What does it take to grip a surface that is greasy in one place and charged or polar just beside it? That is the problem this site poses. The target is a bacterial peptidyl-prolyl cis-trans isomerase, an enzyme that helps proteins fold by flipping the peptide bond before proline. Its Phe98, Val99, Ala134, Phe146, Leu155 and Tyr159 offer a nonpolar surface, Arg93 brings positive charge, and loops carrying Asp108, Gly109, Trp110 and Leu135 to Thr140 lie around them.

Target sequence: MLSDRDWLVRREAAAGLVGLGAPGPEPAPLELGRDVAWYREGLLQTAPPRRLELQTERGSFQIELAGREAPLTVLSFLKLAGQGYFDGLAFHRVVPDFVVQGGDPRGDGWGGPGYALRDEINRLRYGRGAVGMALSGPDTGGSQFFVTLSPQPHLDGGYTVFGRVVAGLEVLDRVRQGDRILAVREVAAGRAGLR

The binder is a nanobody, a single antibody domain that reaches its target through three loops, CDR1 to CDR3. Residues are numbered sequentially along each chain.

Starting binder sequence: QVQLVESGGGLVQAGGSLRLSCAASRRLLLDLAIAWFRQAPGKEREFVAKIDWADGSTTYGDSVKGRFTISRDKGKNTVYLQMDSLKPEDTAVYYCAAGSSFTSSTSESAFKYWGQGTQVTVSS

Predicted complex (target, then binder):
């Protein structure tokens, strides 16, 4: 059934997949030696703050990625963005004064990149402009993300915070359901050396 | 830690109607979706309907689409299931459940909080 060795790619064969798992052959955990080396490499790539600019039909906003707090989530998001994965995807769910949600290739809340990420719960809080990973249960994060439009402390500790909006937050107040991400590109971090 | 209490179950003739209520013990938060599931004797729980607490969008199981309507009243902190054109196959214990609104999943594993259930019996 699932020939993929990445235990995060089991979603299509088992709706609601968590961790490395699927119907049929049980998924195997990643070997610790390979997992540790891969994780360390991820931390080195994501520990300095990195920024993405998301261009939308309503303007652009920038997120600064929380690589120290959520390195695997940030690595996945950067990889997907670099592949053009988010280009043309809609903000399929927009709830005023709560969240803007997108990153679903299906556009209906069911989609993802064919793999699931382990949750990276951390100490970052859901203030206005926090970027979180949408979940359907523990360890089910994929490509769907949300941005809080106001403080949402009841989300703290329940969803991986992996970034924050650092520019263009007012654009998100104008985003309507169905608006599209036109492009995502990495941009220079705004604080370093520019003064 | 929301507690959910179902009510409105009972005996009804085929072709009839029934309205179930699911009252929450405290104010439901915007990150919740509320669903109805049902379980007939000897069968697994079946998804019936779901409503997003925040935006009111709805999803229905194929076997009830067109006959059942889920709705909410934010002021009363309550979700309703209006069941019309009832069939004997609708006989089951109906459960109210709450889970994350960030997923479209209708799998019972996506729902964290469950009520005790209310019996609906549809006689021929």
């Amino acid at each position: 059934m699932l020939s993929d060795r990445d235990w995060l790619v089991r979603r299509e064969a088992a709706a609601g997949l968590v961790g490395l798992g699927a119907p049929g052959p049980e998924p195997a955990p990643l070997e610790l030696g390979r997992d540790v080396a891969w994780y360390r490499e991820g931390l080195l790539q994501t520990a300095p703050p990195r920024r993405l600019e998301l261009q939308t039909e309503r303007g652009s906003f920038q997120i600064e990625l929380a690589g120290r707090e959520a390195p695997l989530t940030v690595l996945s998001f950067l990889k997907l963005a670099g592949q053009g994965y988010f280009d043309g995807l809609a903000f399929h769910r927009v709830v005023p004064d709560f969240v803007v949600q997108g990153g679903d290739p299906r556009g209906d809340g069911w989609g993802g990149p064919g793999y699931a990420l382990r949750d990276e719960i951390n100490r970052l809080r859901y203030g206005r402009g926090a970027v979180g990973m949408a979940l359907s249960g523990p360890d089910t994060g994929g490509s769907q993300f949300f941005v809080t439009l106001s403080p949402q402390p009841h989300l703290d500790g329940g969803y991986t915070v992996f970034g924050r909006v650092v520019a263009g937050l007012e654009v998100l107040d104008r985003v309507r359901q169905g608006d599209r991400i036109l492009a995502v590109r990495e941009v220079a971090a705004g604080r370093a050396g520019l003064r | 830690q929301v507690q959910l209490v179902e009510s409105g179950g009972g005996l009804v003739q085929a072709g009839g109607s029934l309205r179930l209520s699911c009252a929450a013990s405290r104010r439901l938060l915007l990150d919740l979706a509320i669903a109805w599931f049902r379980q007939a004797p000897g069968k697994e729980r079946e998804f019936v309907a779901k409503i997003d607490w925040a935006d009111g969008s709805t999803t229905y199981g194929d076997s009830v689409k067109g006959r059942f309507t889920i709705s909410r009243d934010k002021g009363k902190n309550t979700v309703y299931l209006q069941m019309d054109s009832l069939k004997p196959e609708d006989t089951a214990v109906y459960y109210c459940a709450a889970g994350s609104s960030f997923t479209s999943s209708t799998s019972e594993s996506a729902f964290k909080y469950w009520g005790q259930g209310t019996q609906v019996t549809v006689s021929s």

How does this baseline hold on? In the model, the binder's Phe102, in CDR3, fills the nonpolar surface, while its Asp52 (CDR2) and Ser101 (CDR3) engage the target's Arg93. Structures and binding verdicts alike are computed here, not measured, so whether any of these designs really binds is unknown.

## T103L

The binder's Thr103, in CDR3, touches only the target's Ser136. Does T103L favour binding or disfavour it?

Favours it, and by a large predicted margin; this mutant becomes the baseline. Leu103 now reaches the target's Leu135, Ser136, Thr140 and Gln144, and its backbone hydrogen-bonds with that of Leu135. The likely reason is the larger nonpolar side chain, which covers more of the loop. Elsewhere, the binder's Asp55 gains a salt bridge with Arg93, and Ser104 loses a hydrogen bond to the backbone of Asp108.

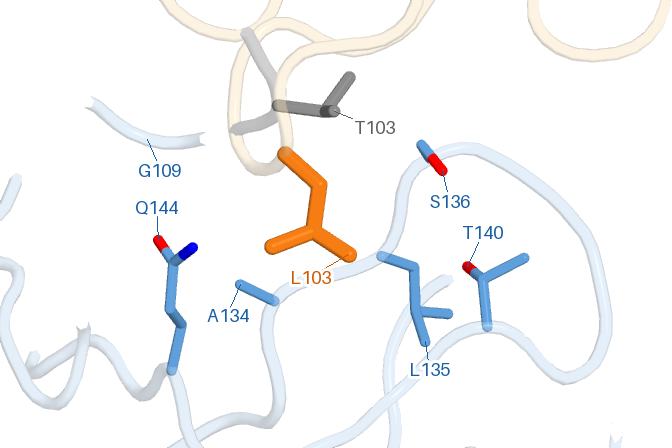
T103L in close-up, with the old side chain gray, the new one orange, and the target's Gly109, Ala134, Leu135, Ser136, Thr140 and Gln144 blue. Throughout, dashed lines are the polar contacts of just the one model drawn; a bond that most other predictions lack is treated as absent in the text.

## L103V

Leu103 now covers the target's Leu135, Ser136, Thr140 and Gln144. Does trimming it, by L103V, hurt the binder's binding?

No, predicted binding is essentially unchanged, and the baseline keeps Leu103. Val103 retains the backbone bond to Leu135 and touches Ala134, Leu135, Ser136 and Gln144, though not Thr140. Valine is shorter but still nonpolar, which probably explains why so little changes.

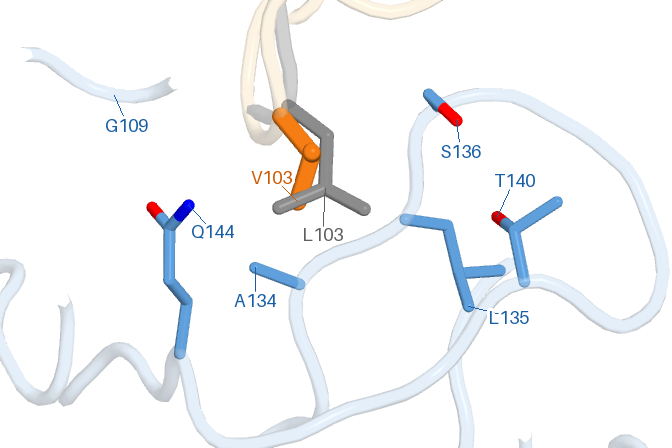
L103V in close-up, with the target's Gly109, Ala134, Leu135, Ser136, Thr140 and Gln144.

## S100M, F102W and L103N

Three CDR3 substitutions arrive together. Ser100 hydrogen-bonds to Tyr159 and to the backbone of Leu135 on the target; Phe102 fills the nonpolar surface, its backbone bonded to Gln101; Leu103 covers the Leu135 loop. What is the expected binding outcome of S100M, F102W and L103N?

Probably much diminished binding, so the baseline stands. The model settles on no reliable pose, which leaves no new contacts to read. Bulk at 100 and 102 and polarity at 103 may all be unwelcome, but the trio cannot say which matters most.

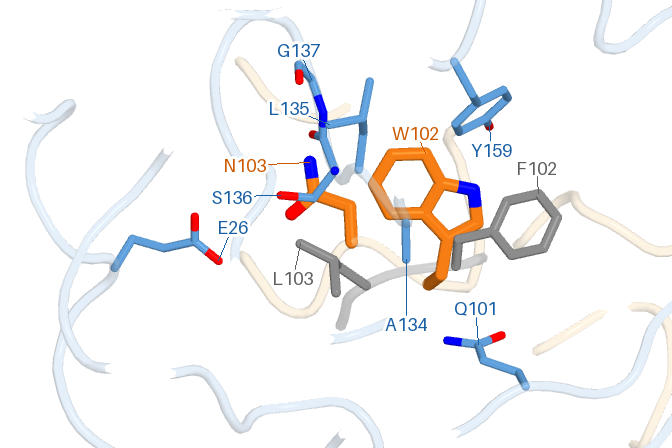
F102W and L103N laid onto the earlier design's pose, with the target's Glu26, Gln101, Ala134, Leu135, Ser136, Gly137 and Tyr159.

## F102Y and A110G

Phe102 still fills the nonpolar surface, and the binder's Ala110, also in CDR3, rests against the target's Ser136. Is it true that F102Y and A110G together would leave binding to the target unaffected?

No, predicted binding would drop sharply, and neither substitution is kept. Again the modelled pose is not trustworthy enough to show new contacts. Tyrosine's added hydroxyl may suit a nonpolar surface poorly, but the loss of Ala110's side chain could contribute too.

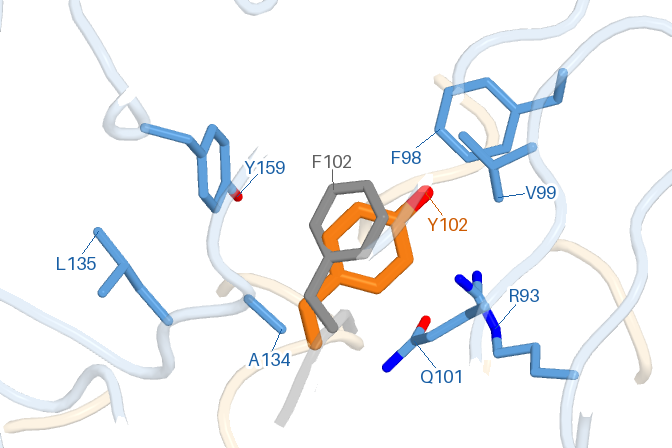
F102Y laid onto the earlier design's pose, with the target's Arg93, Phe98, Val99, Gln101, Ala134, Leu135 and Tyr159.

## S104T

The binder's Ser104, in CDR3, shares a backbone-to-backbone hydrogen bond with the target's Gly109 and lies against Trp110. In which direction does S104T push binding?

Nowhere, by prediction; it stays put, and so does the baseline. Thr104 keeps the Gly109 bond, touches Gly109 and Trp110, and adds a side-chain hydrogen bond to the backbone of Asp108. The substitution is conservative, one small hydroxyl residue for another, which fits the flat result.

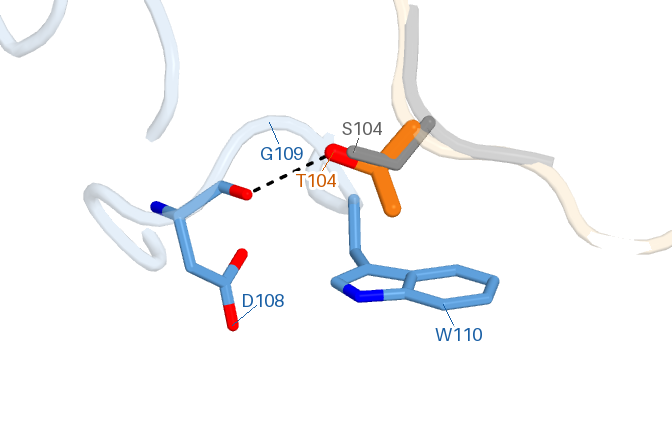
S104T in close-up, with the target's Asp108, Gly109 and Trp110.

## S104F

The same Ser104, with the same neighbours, can also give way to a large aromatic residue. Does binding survive S104F intact?

No, it is predicted to weaken severely, and the baseline keeps Ser104. Yet Phe104 holds the backbone bond to Gly109 and touches both Gly109 and Trp110. The one listed loss is contact between the binder's Thr106 and Trp110. Such contacts do not explain so large a drop; the ring's bulk is only a possible cause.

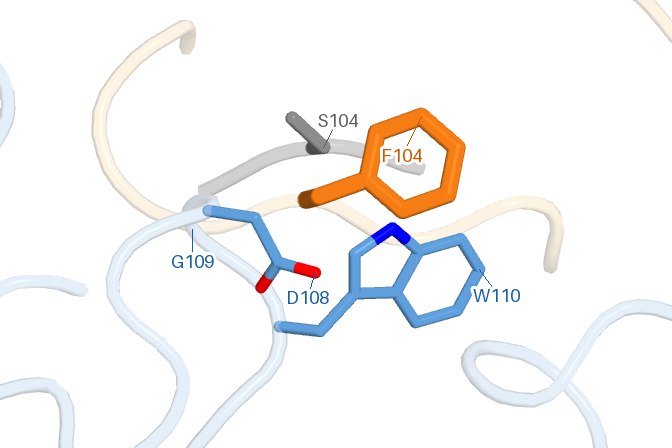
S104F in close-up, with the target's Asp108, Gly109 and Trp110.

## S100G

Ser100 uses its side chain to hydrogen-bond to the backbone of the target's Leu135, and it also bonds to Tyr159. Does S100G favour binding or disfavour it?

Disfavours it, the prediction says, clearly though not drastically; Ser100 stays in the baseline. Gly100 keeps only a faint touch on Tyr159. Glycine has no hydroxyl to replace the lost hydrogen bonds, and that is the probable reason.

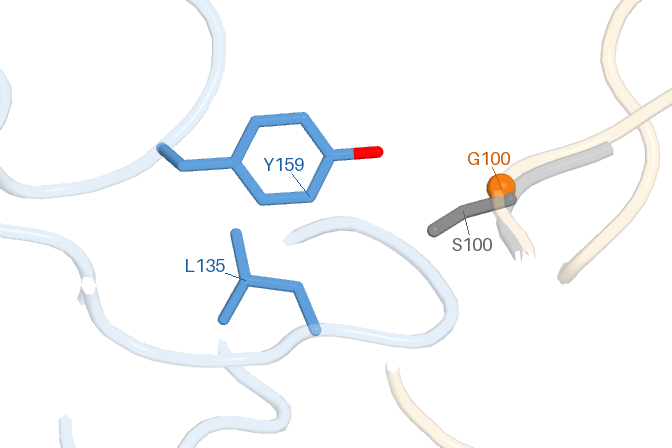
S100G in close-up, with the target's Leu135 and Tyr159.

## T59L and S104R

The binder's Thr59, in CDR2, only grazes the target's Trp110, while Ser104 lies against Trp110 and bonds to Gly109 through its backbone. Do T59L and S104R together hurt the binder's binding?

No, predicted binding is essentially unchanged, and neither is carried forward. Leu59 makes fuller contact with Trp110. Arg104 keeps the Gly109 bond and adds one from its side chain to the backbone of Asp108, while Leu103 loses Thr140. The added contacts bring no predicted gain, and the listing does not show why.

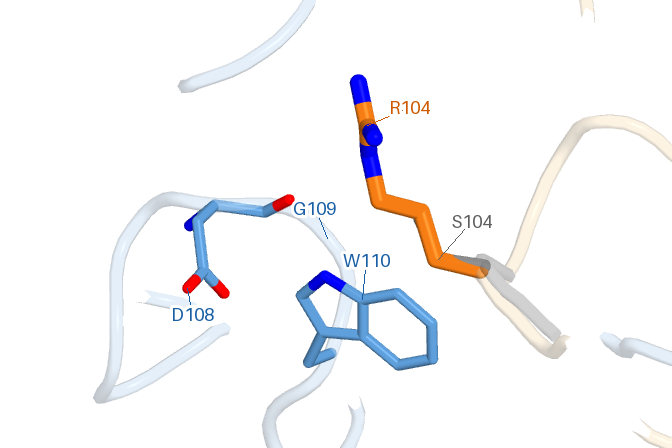
S104R in close-up, with the target's Asp108, Gly109 and Trp110.

## D52E, S101L and S104G

Asp52 forms a salt bridge with the target's Arg93, Ser101 hydrogen-bonds to the same arginine, and Ser104 meets Gly109 and Trp110. What is the expected binding outcome of D52E, S101L and S104G?

Probably far weaker binding; the baseline is unchanged. No dependable pose emerges, so new contacts cannot be described. Leucine cannot hydrogen-bond to Arg93 through its side chain, which may be part of the trouble, but the three effects are not separated.

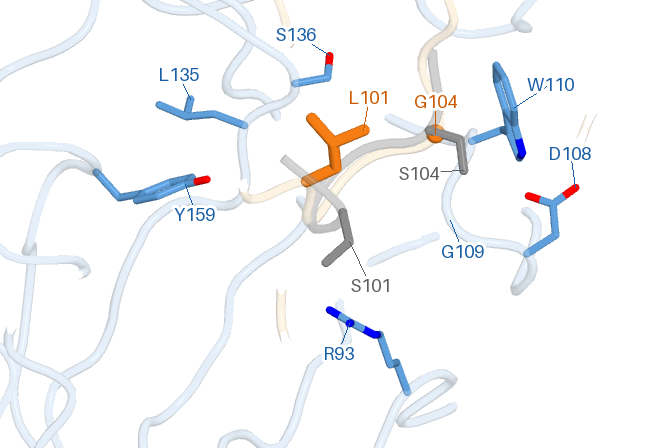
S104G and S101L in close-up, with the target's Arg93, Asp108, Gly109, Trp110, Leu135, Ser136 and Tyr159.

## L29N, K50V and L103Y

The binder's Leu29, in CDR1, touches the target's His154; Lys50, in CDR2, brushes Trp110; Leu103 covers the Leu135 loop. Is it true that L29N, K50V and L103Y would leave binding unaffected?

No, predicted binding would fall a long way, and the baseline remains. Asn29 still meets His154, but Val50 has no lasting contact. Tyr103 touches Ala134, Leu135, Ser136 and Gln144 without the backbone bond to Leu135. New hydrogen bonds from Asp31 to Tyr159 and from Ser104 to the backbone of Asp108 do not rescue the mutant. Tyrosine's size may misfit at 103, though the blame stays shared.

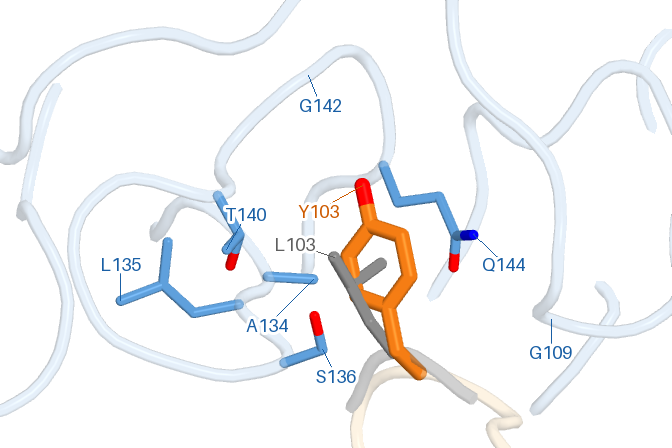
L103Y in close-up, with the target's Gly109, Ala134, Leu135, Ser136, Thr140, Gly142 and Gln144.

## L103S and S104P

Leu103 and Ser104 each share a backbone hydrogen bond with the target, at Leu135 and Gly109 respectively. In which direction does the pair L103S and S104P push binding?

Downward, and steeply, by prediction; both are dropped. Ser103 meets only Ser136, and Pro104 touches Gly109 and Trp110, but both backbone bonds vanish. So do Phe102's backbone bond to Gln101 and Ser100's to the backbone of Leu135. Proline has no backbone N-H to offer, and serine has little nonpolar surface; either could contribute.

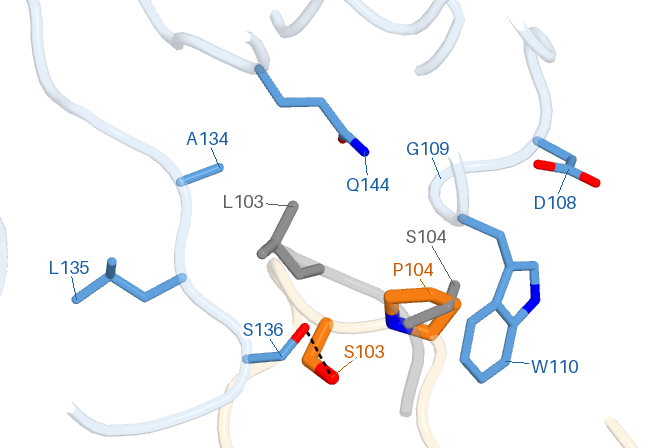
L103S and S104P in close-up, with the target's Asp108, Gly109, Trp110, Ala134, Leu135, Ser136 and Gln144.

## F102D

Here Phe102 changes alone. It touches the target's Phe98, Val99, Ala134, Phe146, Leu155 and Tyr159. Does binding survive F102D intact?

No, it is predicted to weaken greatly, and Phe102 stays. The model offers no pose firm enough to read contacts from. The likely reason is plain: a small, negatively charged side chain is a poor substitute for an aromatic ring on a nonpolar surface.

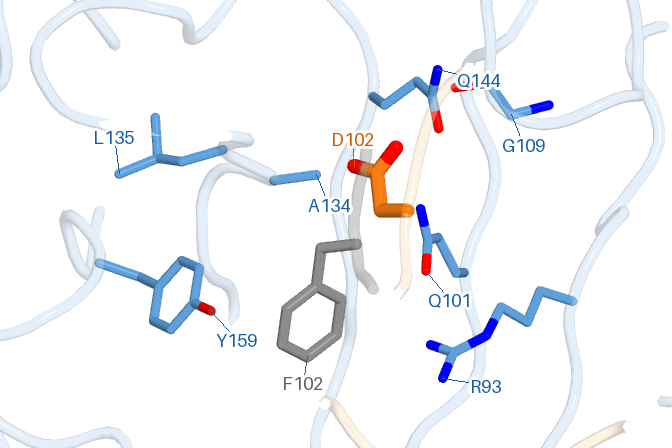
F102D laid onto the earlier design's pose, with the target's Arg93, Gln101, Gly109, Ala134, Leu135, Gln144 and Tyr159.

## L29E and T106V

Leu29 touches the target's His154, and the binder's Thr106, in CDR3, touches Trp110. Do L29E and T106V together favour binding or disfavour it?

They favour it, by a plain predicted margin, and both enter the baseline. Glu29 still meets His154 and Val106 still meets Trp110, while Asp31 gains a hydrogen bond to Tyr159. An acid beside histidine and a nonpolar residue beside tryptophan are both reasonable matches, but the pair's credit cannot be divided.

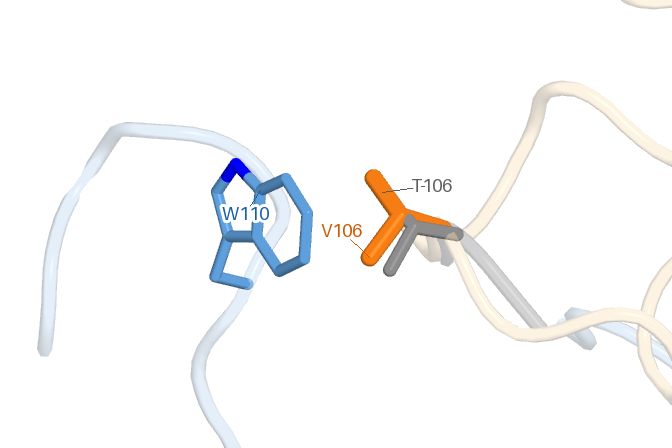
T106V in close-up, with the target's Trp110.

## D55T

The binder's Asp55, in CDR2, forms a salt bridge with the target's Arg93. Does D55T hurt the binder's binding?

No, predicted binding is essentially unchanged, and the baseline keeps Asp55. Thr55 has only slight contact with Arg93 and Val95, and Leu103 loses its backbone bond to Leu135. Perhaps this salt bridge is expendable because Asp52 also pairs with Arg93.

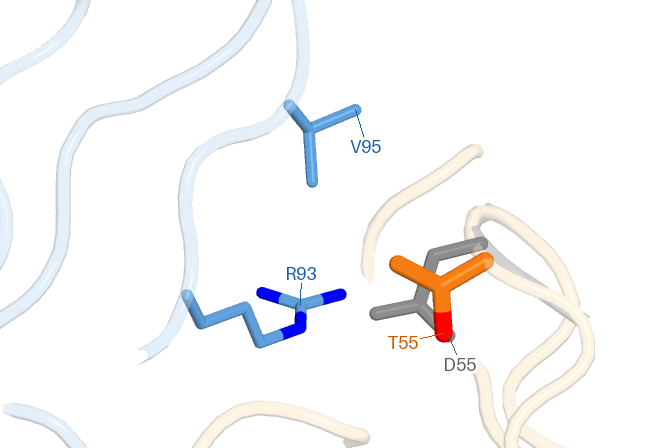
D55T in close-up, with the target's Arg93 and Val95.

## E29G, D31P and L103T

Glu29 touches the target's His154, Asp31 touches Leu155 and hydrogen-bonds to Tyr159, and Leu103 covers the Leu135 loop. What is the expected binding outcome of E29G, D31P and L103T?

Probably severely diminished binding, so all three are discarded. The modelled pose is too uncertain to yield contacts. The mutant gives up an acid at 29, another at 31 and nonpolar bulk at 103; any of these may matter.

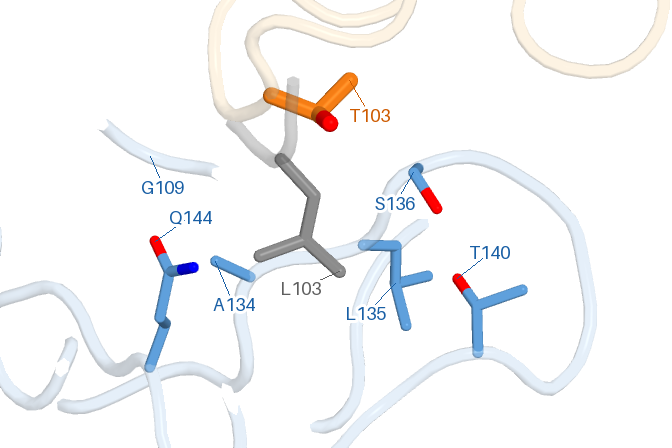
L103T in close-up, with the target's Gly109, Ala134, Leu135, Ser136, Thr140 and Gln144.

## L30P, D55T and S104K

The binder's Leu30, in CDR1, touches the target's Phe98; Asp55 pairs with Arg93; Ser104 meets Gly109 and Trp110. Is it true that L30P, D55T and S104K would leave binding unaffected?

No, predicted binding would rise plainly, and all three join the baseline. Pro30 keeps Phe98 and adds a backbone hydrogen bond to Arg93. Thr55 makes only slight contact. Lys104 keeps the Gly109 backbone bond, touches Asp108 and Trp110, and bonds through its side chain to the backbone of Asp108. Lysine's positive charge may suit acidic Asp108, but no single substitution earns the credit.

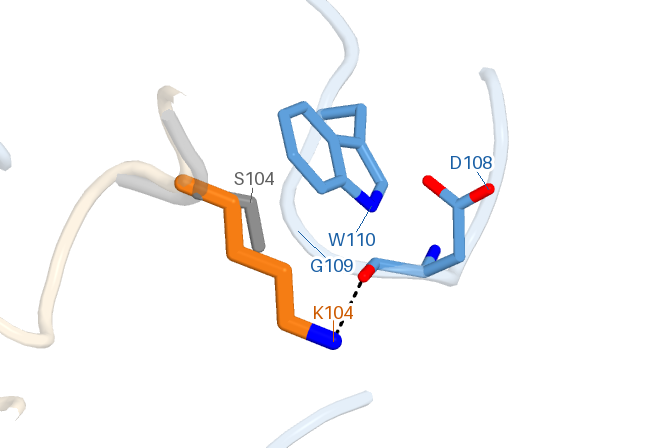
S104K in close-up, with the target's Asp108, Gly109 and Trp110.

## The final design

Which design ends up ahead? The last mutant, carrying T103L, L29E, T106V, L30P, D55T and S104K, is the overall best, with predicted binding far above the start.

Final binder sequence: QVQLVESGGGLVQAGGSLRLSCAASRRLEPDLAIAWFRQAPGKEREFVAKIDWATGSTTYGDSVKGRFTISRDKGKNTVYLQMDSLKPEDTAVYYCAAGSSFLKSVSESAFKYWGQGTQVTVSS

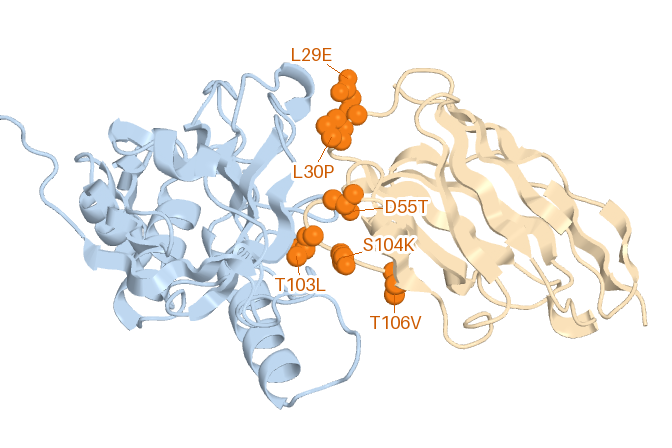
The whole final complex, target pale blue and binder pale orange, with side chains that differ from the start as orange spheres.

## What does this target want from a binder?

The predictions favour phenylalanine at 102, against the nonpolar surface. Aspartate fails there on its own; tyrosine and tryptophan fail only in company, so their case is less certain. At 103 they favour a medium-sized nonpolar side chain: leucine far outdoes threonine, and valine matches it. Asparagine, serine and tyrosine fare badly there, though always alongside other changes.

Ser100 is worth keeping for its hydrogen bonds to Tyr159 and Leu135. Asp52 and Ser101 engage Arg93, and the one mutant altering them does badly, with Ser104 changed too. Asp55 looks dispensable.

Position 104 tolerates serine or threonine, and arginine or lysine appears in mutants that hold steady or improve. Phenylalanine is best avoided there; proline and glycine are suspect, but untested alone. Around the edge, glutamate at 29, proline at 30 and valine at 106 belong to favoured combinations, without individual proof.